Interviewer: How does a binder cover a greasy patch flanked by charged side chains and exposed backbone? That is the problem posed by archaeal small ribosomal subunit protein eS17.

The target is: MGRIRQGHVKRAARMLLETYPDKFSTDYEQNQHVLDELAIIESKPLKNRIAGYIVTLLKQKTKEV

The starting minibinder, 86 residues long, is: HLFDFVLLMAESVGDAEALRLAEDGEAVYDKYMSSDEGPSDRELNNMHRGLKSAVRRLKAGGVSDEDADTVELIVVIAYLDLKAKQ

Here is the predicted structure of the unmutated complex.
């Protein structure tokens, strides 16, 4: 993402976790399928990026425990 | 502010309908982000559909893949912001 700010990707990922807290997990492929089912993102590179950051956020919560 | 880049892209390709769709979506977004109330499902889905149409028009108008992804991310953020207010 050339001009895309990393902050927007992080914001979208956090908002998805807040909106659908029971749908996402640390499984990247599951998160890709969840985003496919929600059908709010058409760009595959964007979808992959968001799915990956969701994994990062959820793993970070586990470390804090 | 969130829509500044979307409006810039619509103007850069010279597509008046893409600009109108982007401005209509911005108006709905600003209305509810400045309010204690959230949109109805109909109004939210209408806004989202219009903004997705603008993105498709920008791609057809020759906007780069990177710029189209940036615009789409902005549209997703606007949708989720309003979804959270329902």
């Amino acid at each position: 993402m050339g001009r895309i700010r990393q902050g927007h990707v992080k914001r979208a990922a956090r908002m998805l976790l807040e909106t659908y807290p029971d749908k996402f997990s640390t499984d990247y492929e599951q998160n890709q399928h969840v985003l496919d089912e929600l059908a709010i993102i058409e760009s595959k590179p964007l979808k992959n990026r968001i799915a990956g950051y969701i994994v990062t956020l959820l793993k970070q919560k586990t470390k804090e425990v | 502010h969130l829509f500044d880049f979307v409006l810039l892209m619509a103007e850069s390709v010279g597509d008046a309908e893409a600009l109108r769709l982007a401005e209509d979506g911005e108006a709905v977004y600003d209305k509810y982000m400045s309010s204690d109330e959230g949109p109805s499902d109909r109004e939210l889905n209408n806004m989202h559909r219009g903004l997705k149409s603008a993105v498709r028009r920008l791609k057809a108008g020759g906007v780069s893949d990177e710029d189209a992804d940036t615009v789409e991310l902005i549209v997703v953020i606007a949708y989720l912001d309003l979804k959270a207010k329902q």

Designer: Mostly through its helix 4, with help from helix 3. All structures and binding outcomes here are computer predictions, not measurements.

Interviewer: Take binder swaps V6F and E11R, in helix 1. Neither original residue steadily touches the target.

Designer: The design ranks better and becomes the parent. The new residues make no steady contact either, and although binder D69 now meets target L46, the contacts don't explain the gain.

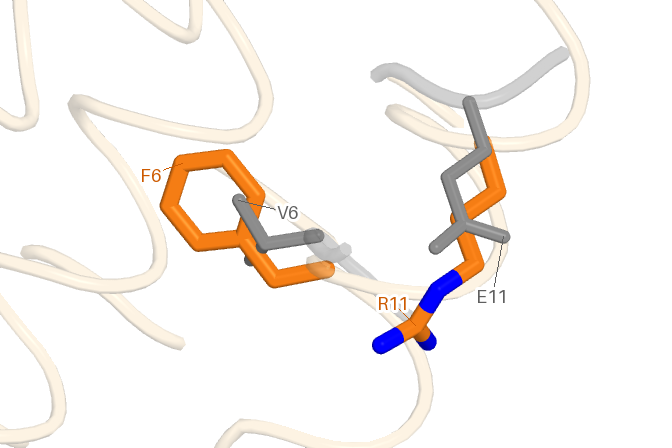
V6F and E11R, with old side chains gray and new ones orange; target residues, blue in close-ups, are too distant to appear. Only one of the repeated predictions is pictured each time, with dashes for its possible hydrogen bonds; the discussion ignores those that don't recur across predictions.

Interviewer: What about F5A? That helix 1 ring rests on target M1.

Designer: It is predicted to be harmful. Alanine still reaches M1, but helix 4 loses contacts with target R5 and L46, so the ring may help position the binder.

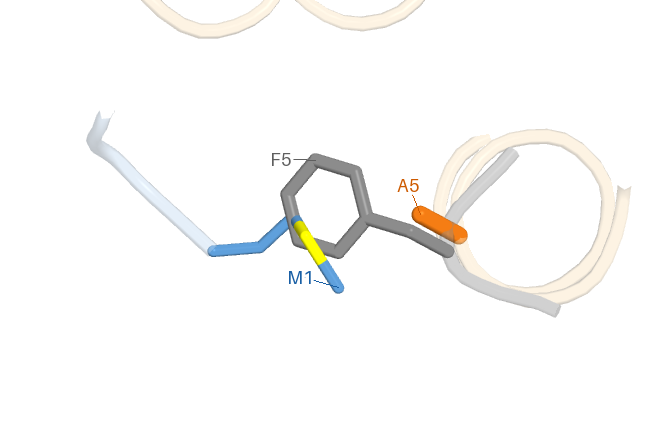
F5A beside target M1.

Interviewer: In helix 4, L73 touches target R5, H8, V9 and L46, while I77 touches H8, R11 and M15. How do L73E and I77N fare?

Designer: They rank far worse, and no reliable bound arrangement emerges. Burying polar groups in this greasy patch is probably costly, though neither swap can be singled out.

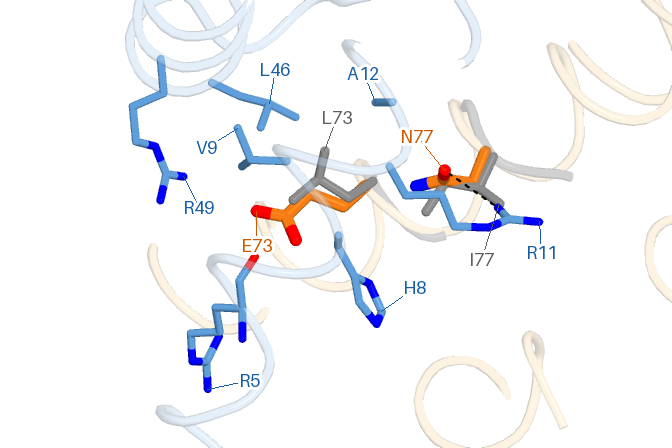
L73E and I77N near target H8, V9, R11 and L46.

Interviewer: Suppose that isoleucine changes by I77K, alongside Y29E in helix 2, where the tyrosine grazes target R11.

Designer: Binding is predicted to be much weaker. E29 has no steady contact, K77 keeps only target M15, and binder D81 loses its salt bridge to target R11. Lysine may be repelled by that arginine.

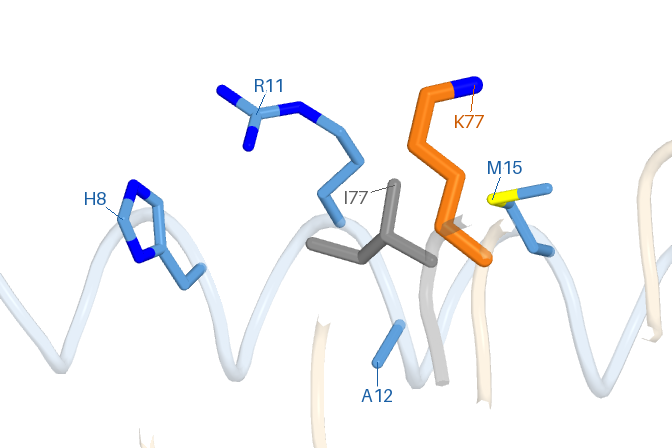
I77K with target H8, R11, A12 and M15.

Interviewer: D69, in helix 4, hydrogen-bonds to target S43 and touches L46. What if D69W accompanies F5V, at the contact with target M1?

Designer: The pair is predicted to be strongly deleterious. W69 lies against target P45 without the hydrogen bond, and V5 only brushes target R5. Either loss could contribute.

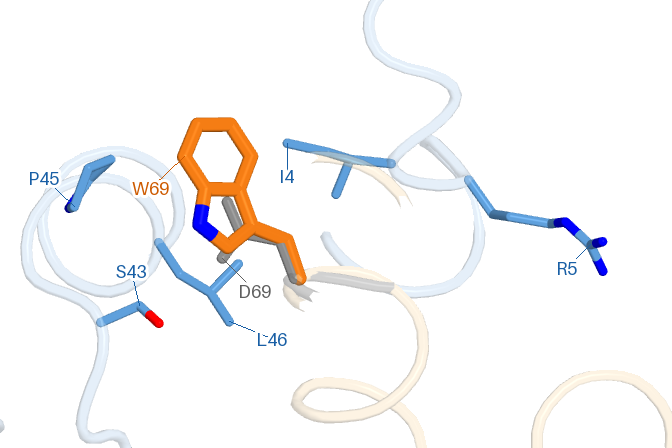
D69W near target S43, P45 and L46.

Interviewer: E66, early in helix 4, lies against target R5. Does reversing its charge with E66R matter?

Designer: It is predicted to be neutral, and the parent stays. R66 still rests on R5 despite their like charges, perhaps because water screens them.

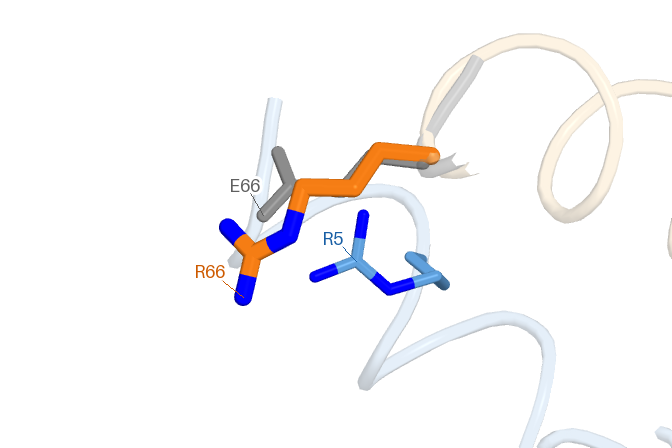
E66R beside target R5.

Interviewer: And F5Y with V76Y? F5 meets target M1, and V76, in helix 4, sits against target I40 and I41.

Designer: That design ranks far worse, with no dependable placement on the target. Tyrosine may be too large for the valine's space, although F5Y could share the blame.

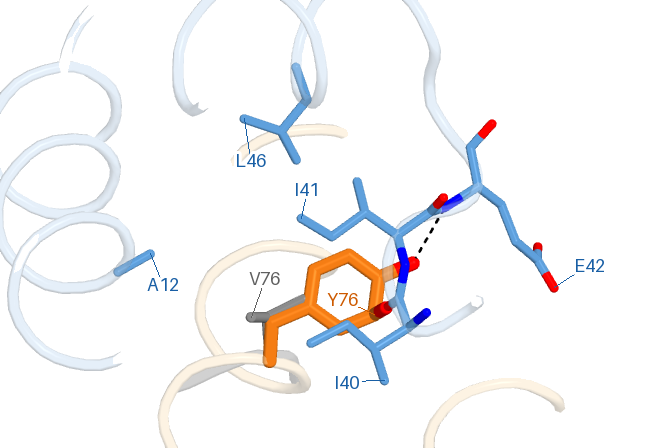
V76Y among target A12, I40, I41 and L46.

Interviewer: Also in helix 4, T70 skims target I4, R5 and H8, and L80 covers M15, L16 and I40. What do T70E and L80Y do?

Designer: They are predicted to be very harmful. Yet E70 hydrogen-bonds to target H8 and the R5 backbone, while Y80 adds target T19 and a hydrogen bond to Y20. Binder E66 and L73 leave target R5, so the new bonds may come at the expense of overall fit.

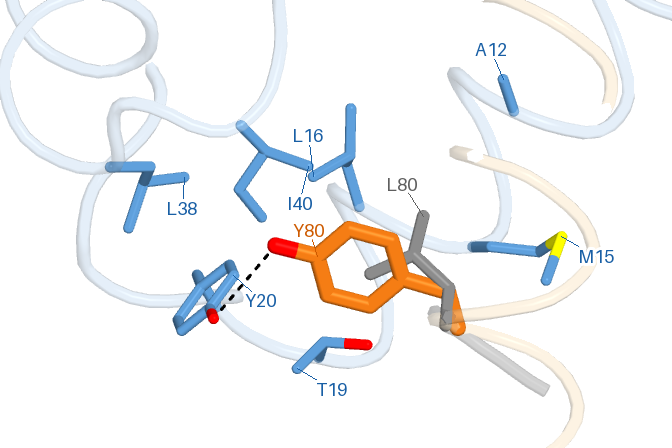
L80Y with target M15, L16, T19, Y20 and I40.

Interviewer: Consider D69F with E72Q. D69 bonds to target S43, and E72, a turn along, hydrogen-bonds to the backbone of target E42 and S43.

Designer: This design is predicted to bind far more weakly. F69 contacts target R5, P45 and L46, but Q72 hardly reaches S43 and L46. The hydrogen bonds disappear, suggesting that added grease cannot replace carboxylates at this loop.

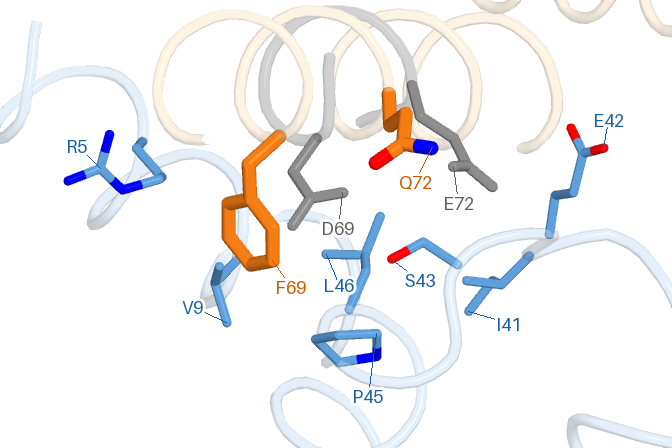
D69F and E72Q near target E42, S43, P45 and L46.

Interviewer: What happens with L73A alone, trimming the leucine that touches target R5, H8, V9 and L46?

Designer: It ranks far better and becomes the parent. A73 keeps H8 and V9, while binder D67 gains a salt bridge to target R5, T70 meets target H8, and E72 meets target I41. A small nonpolar residue probably lets the whole helix settle closer.

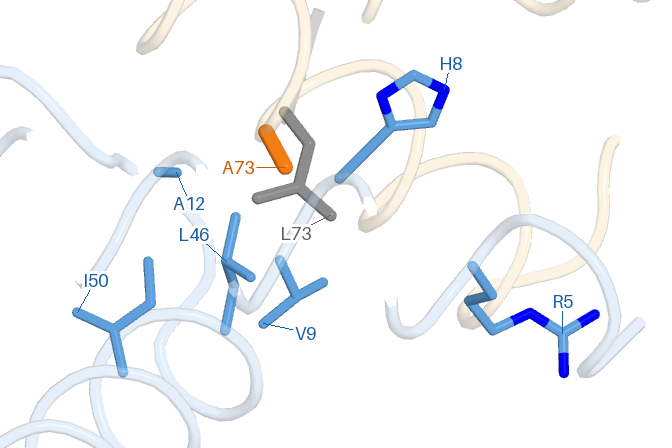
L73A facing target R5, H8, V9 and L46.

Interviewer: Now T70 touches target R5 and H8, and I77 touches H8, R11, A12 and M15. How about T70W with I77F?

Designer: Together they are predicted to be strongly deleterious. W70 contacts target R3 and H8, F77 loses M15, and binder D67 loses its salt bridge. The bulky rings may undo the close seating.

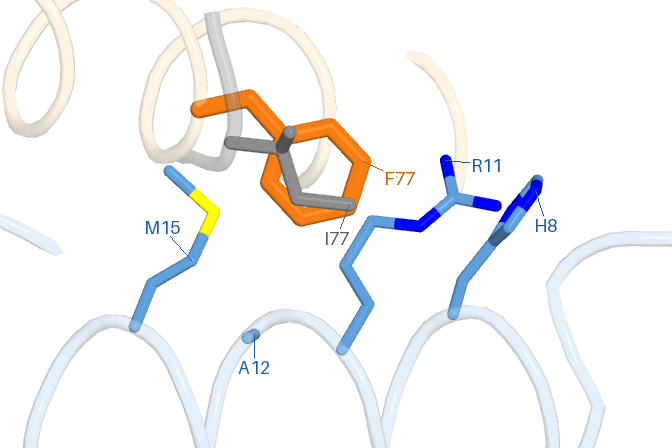
I77F with target H8, R11, A12 and M15.

Interviewer: R56, in helix 3, forms a salt bridge with target E42. What does R56N do?

Designer: It ranks about the same and isn't carried forward. Asparagine scarcely reaches E42, so the bridge seems to contribute little.

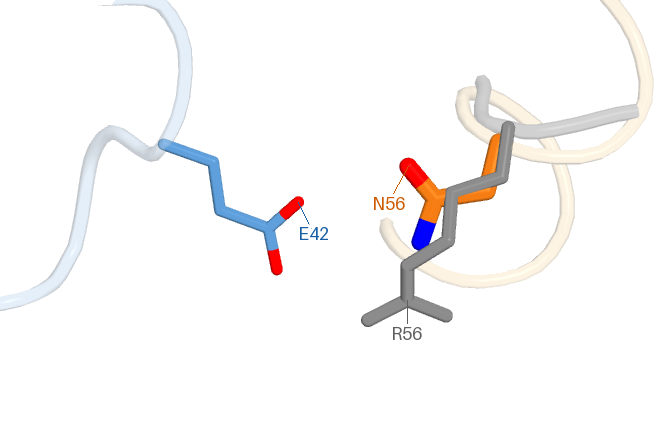
R56N beside target E42.

Interviewer: And T70M with V76I? T70 lies on target R5 and H8, and V76 now on A12, L16 and I41.

Designer: They are predicted to be harmless, leaving the parent unchanged. M70 keeps both partners, and I76 keeps A12 and I41. Flexible or modest additions apparently fit here.

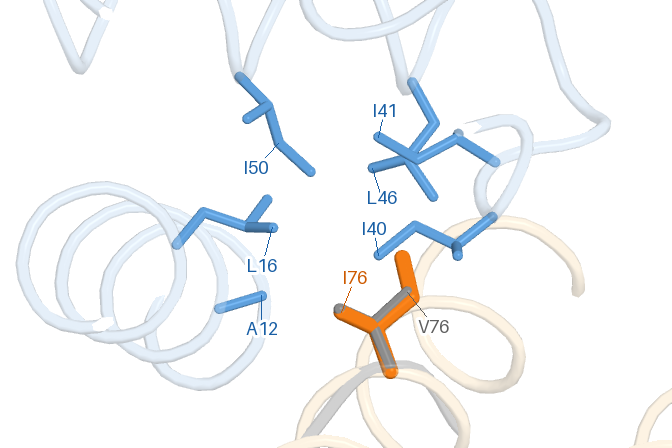
V76I among target A12, L16 and I41.

Interviewer: What about E66D, shortening the glutamate against target R5?

Designer: The prediction is neutral, so the parent stands. D66 forms a salt bridge with target R49 instead, perhaps an even trade.

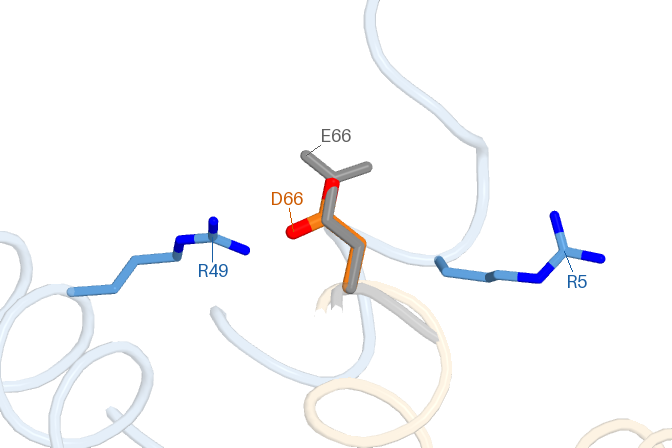
E66D with target R5 and R49.

Interviewer: Suppose E66R, at that R5 contact, joins D81L. The helix 4 aspartate pairs with target R11 and touches M15.

Designer: The design ranks level with the parent, which stays. R66 sits near the like charge of R5, and L81 keeps M15 without the salt bridge. Neither acid appears essential.

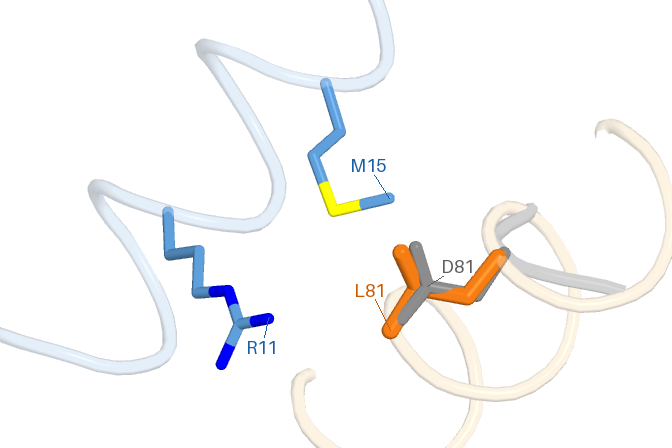
D81L beside target R11 and M15.

Interviewer: How does F5M fare with L80Y? F5 touches target M1, and L80 covers target M15 and L16.

Designer: Weaker binding is predicted. M5 leaves M1 and only grazes target R5. Y80 again spreads out and hydrogen-bonds to target Y20, but binder V76 loses target I41. Losing the F5 ring, unfavorable on its own earlier, might account for the drop.

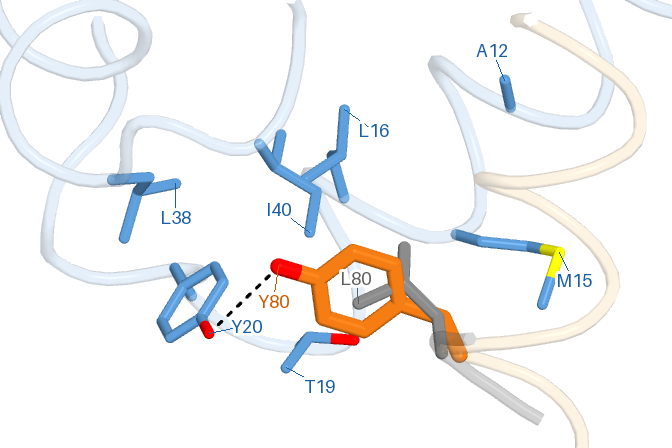
L80Y near target M15, L16, T19 and Y20.

Interviewer: K52, in helix 3, brushes target A39 and E42, and K83, in helix 4, brushes target Y20. What of K52M with K83L?

Designer: The pair is predicted to be beneficial and is kept. M52 rests against E42, L83 lightly touches target T19 and Y20, and binder H48 gains a hydrogen bond to the target I40 backbone. Shedding positive charge may suit this basic target, but neither swap is tested alone.

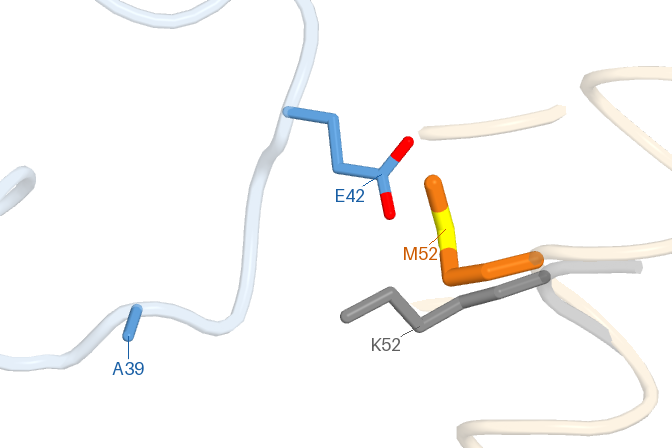
K52M beside target A39 and E42.

Interviewer: Which design is best overall?

Designer: That one, carrying V6F, E11R, K52M, L73A and K83L. It ranks far better than the start, and its interface is predicted with confidence.

Its sequence is: HLFDFFLLMARSVGDAEALRLAEDGEAVYDKYMSSDEGPSDRELNNMHRGLMSAVRRLKAGGVSDEDADTVEAIVVIAYLDLLAKQ

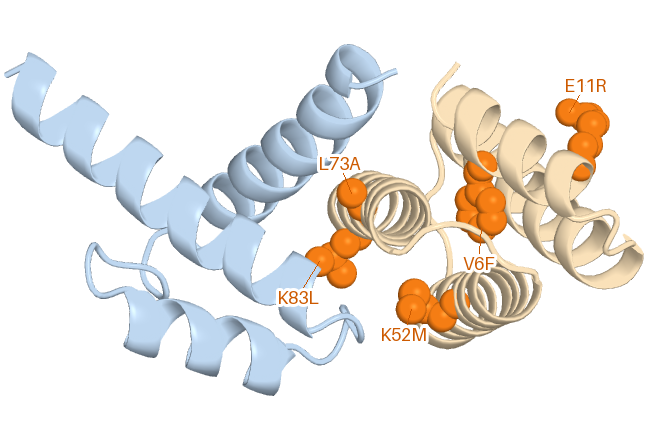
The final complex, with the target pale blue, the binder pale orange and side chains that differ from the start as orange spheres.

Interviewer: So what does this target want from a binder?

Designer: The predictions favor a closely seated helix 4 with a nonpolar center: a small residue at 73 against target H8 and V9, and aliphatic side chains at 76, 77 and 80 over target A12, M15, L16 and I41. Beside that center, they favor carboxylates at binder 69 and 72 to hydrogen-bond with the target's E42 and S43 loop. They also favor keeping binder F5, and prefer methionine at 52 with leucine at 83 to the lysines. Charges at 56, 66 and 81 appear negotiable.

Designs with polar residues at 73 or 77, or aromatic rings at 69, 70, 76, 77 or 80, all rank worse. Those swaps come in pairs, so individual blame is uncertain, but the pattern argues against adding bulk merely to gain contacts.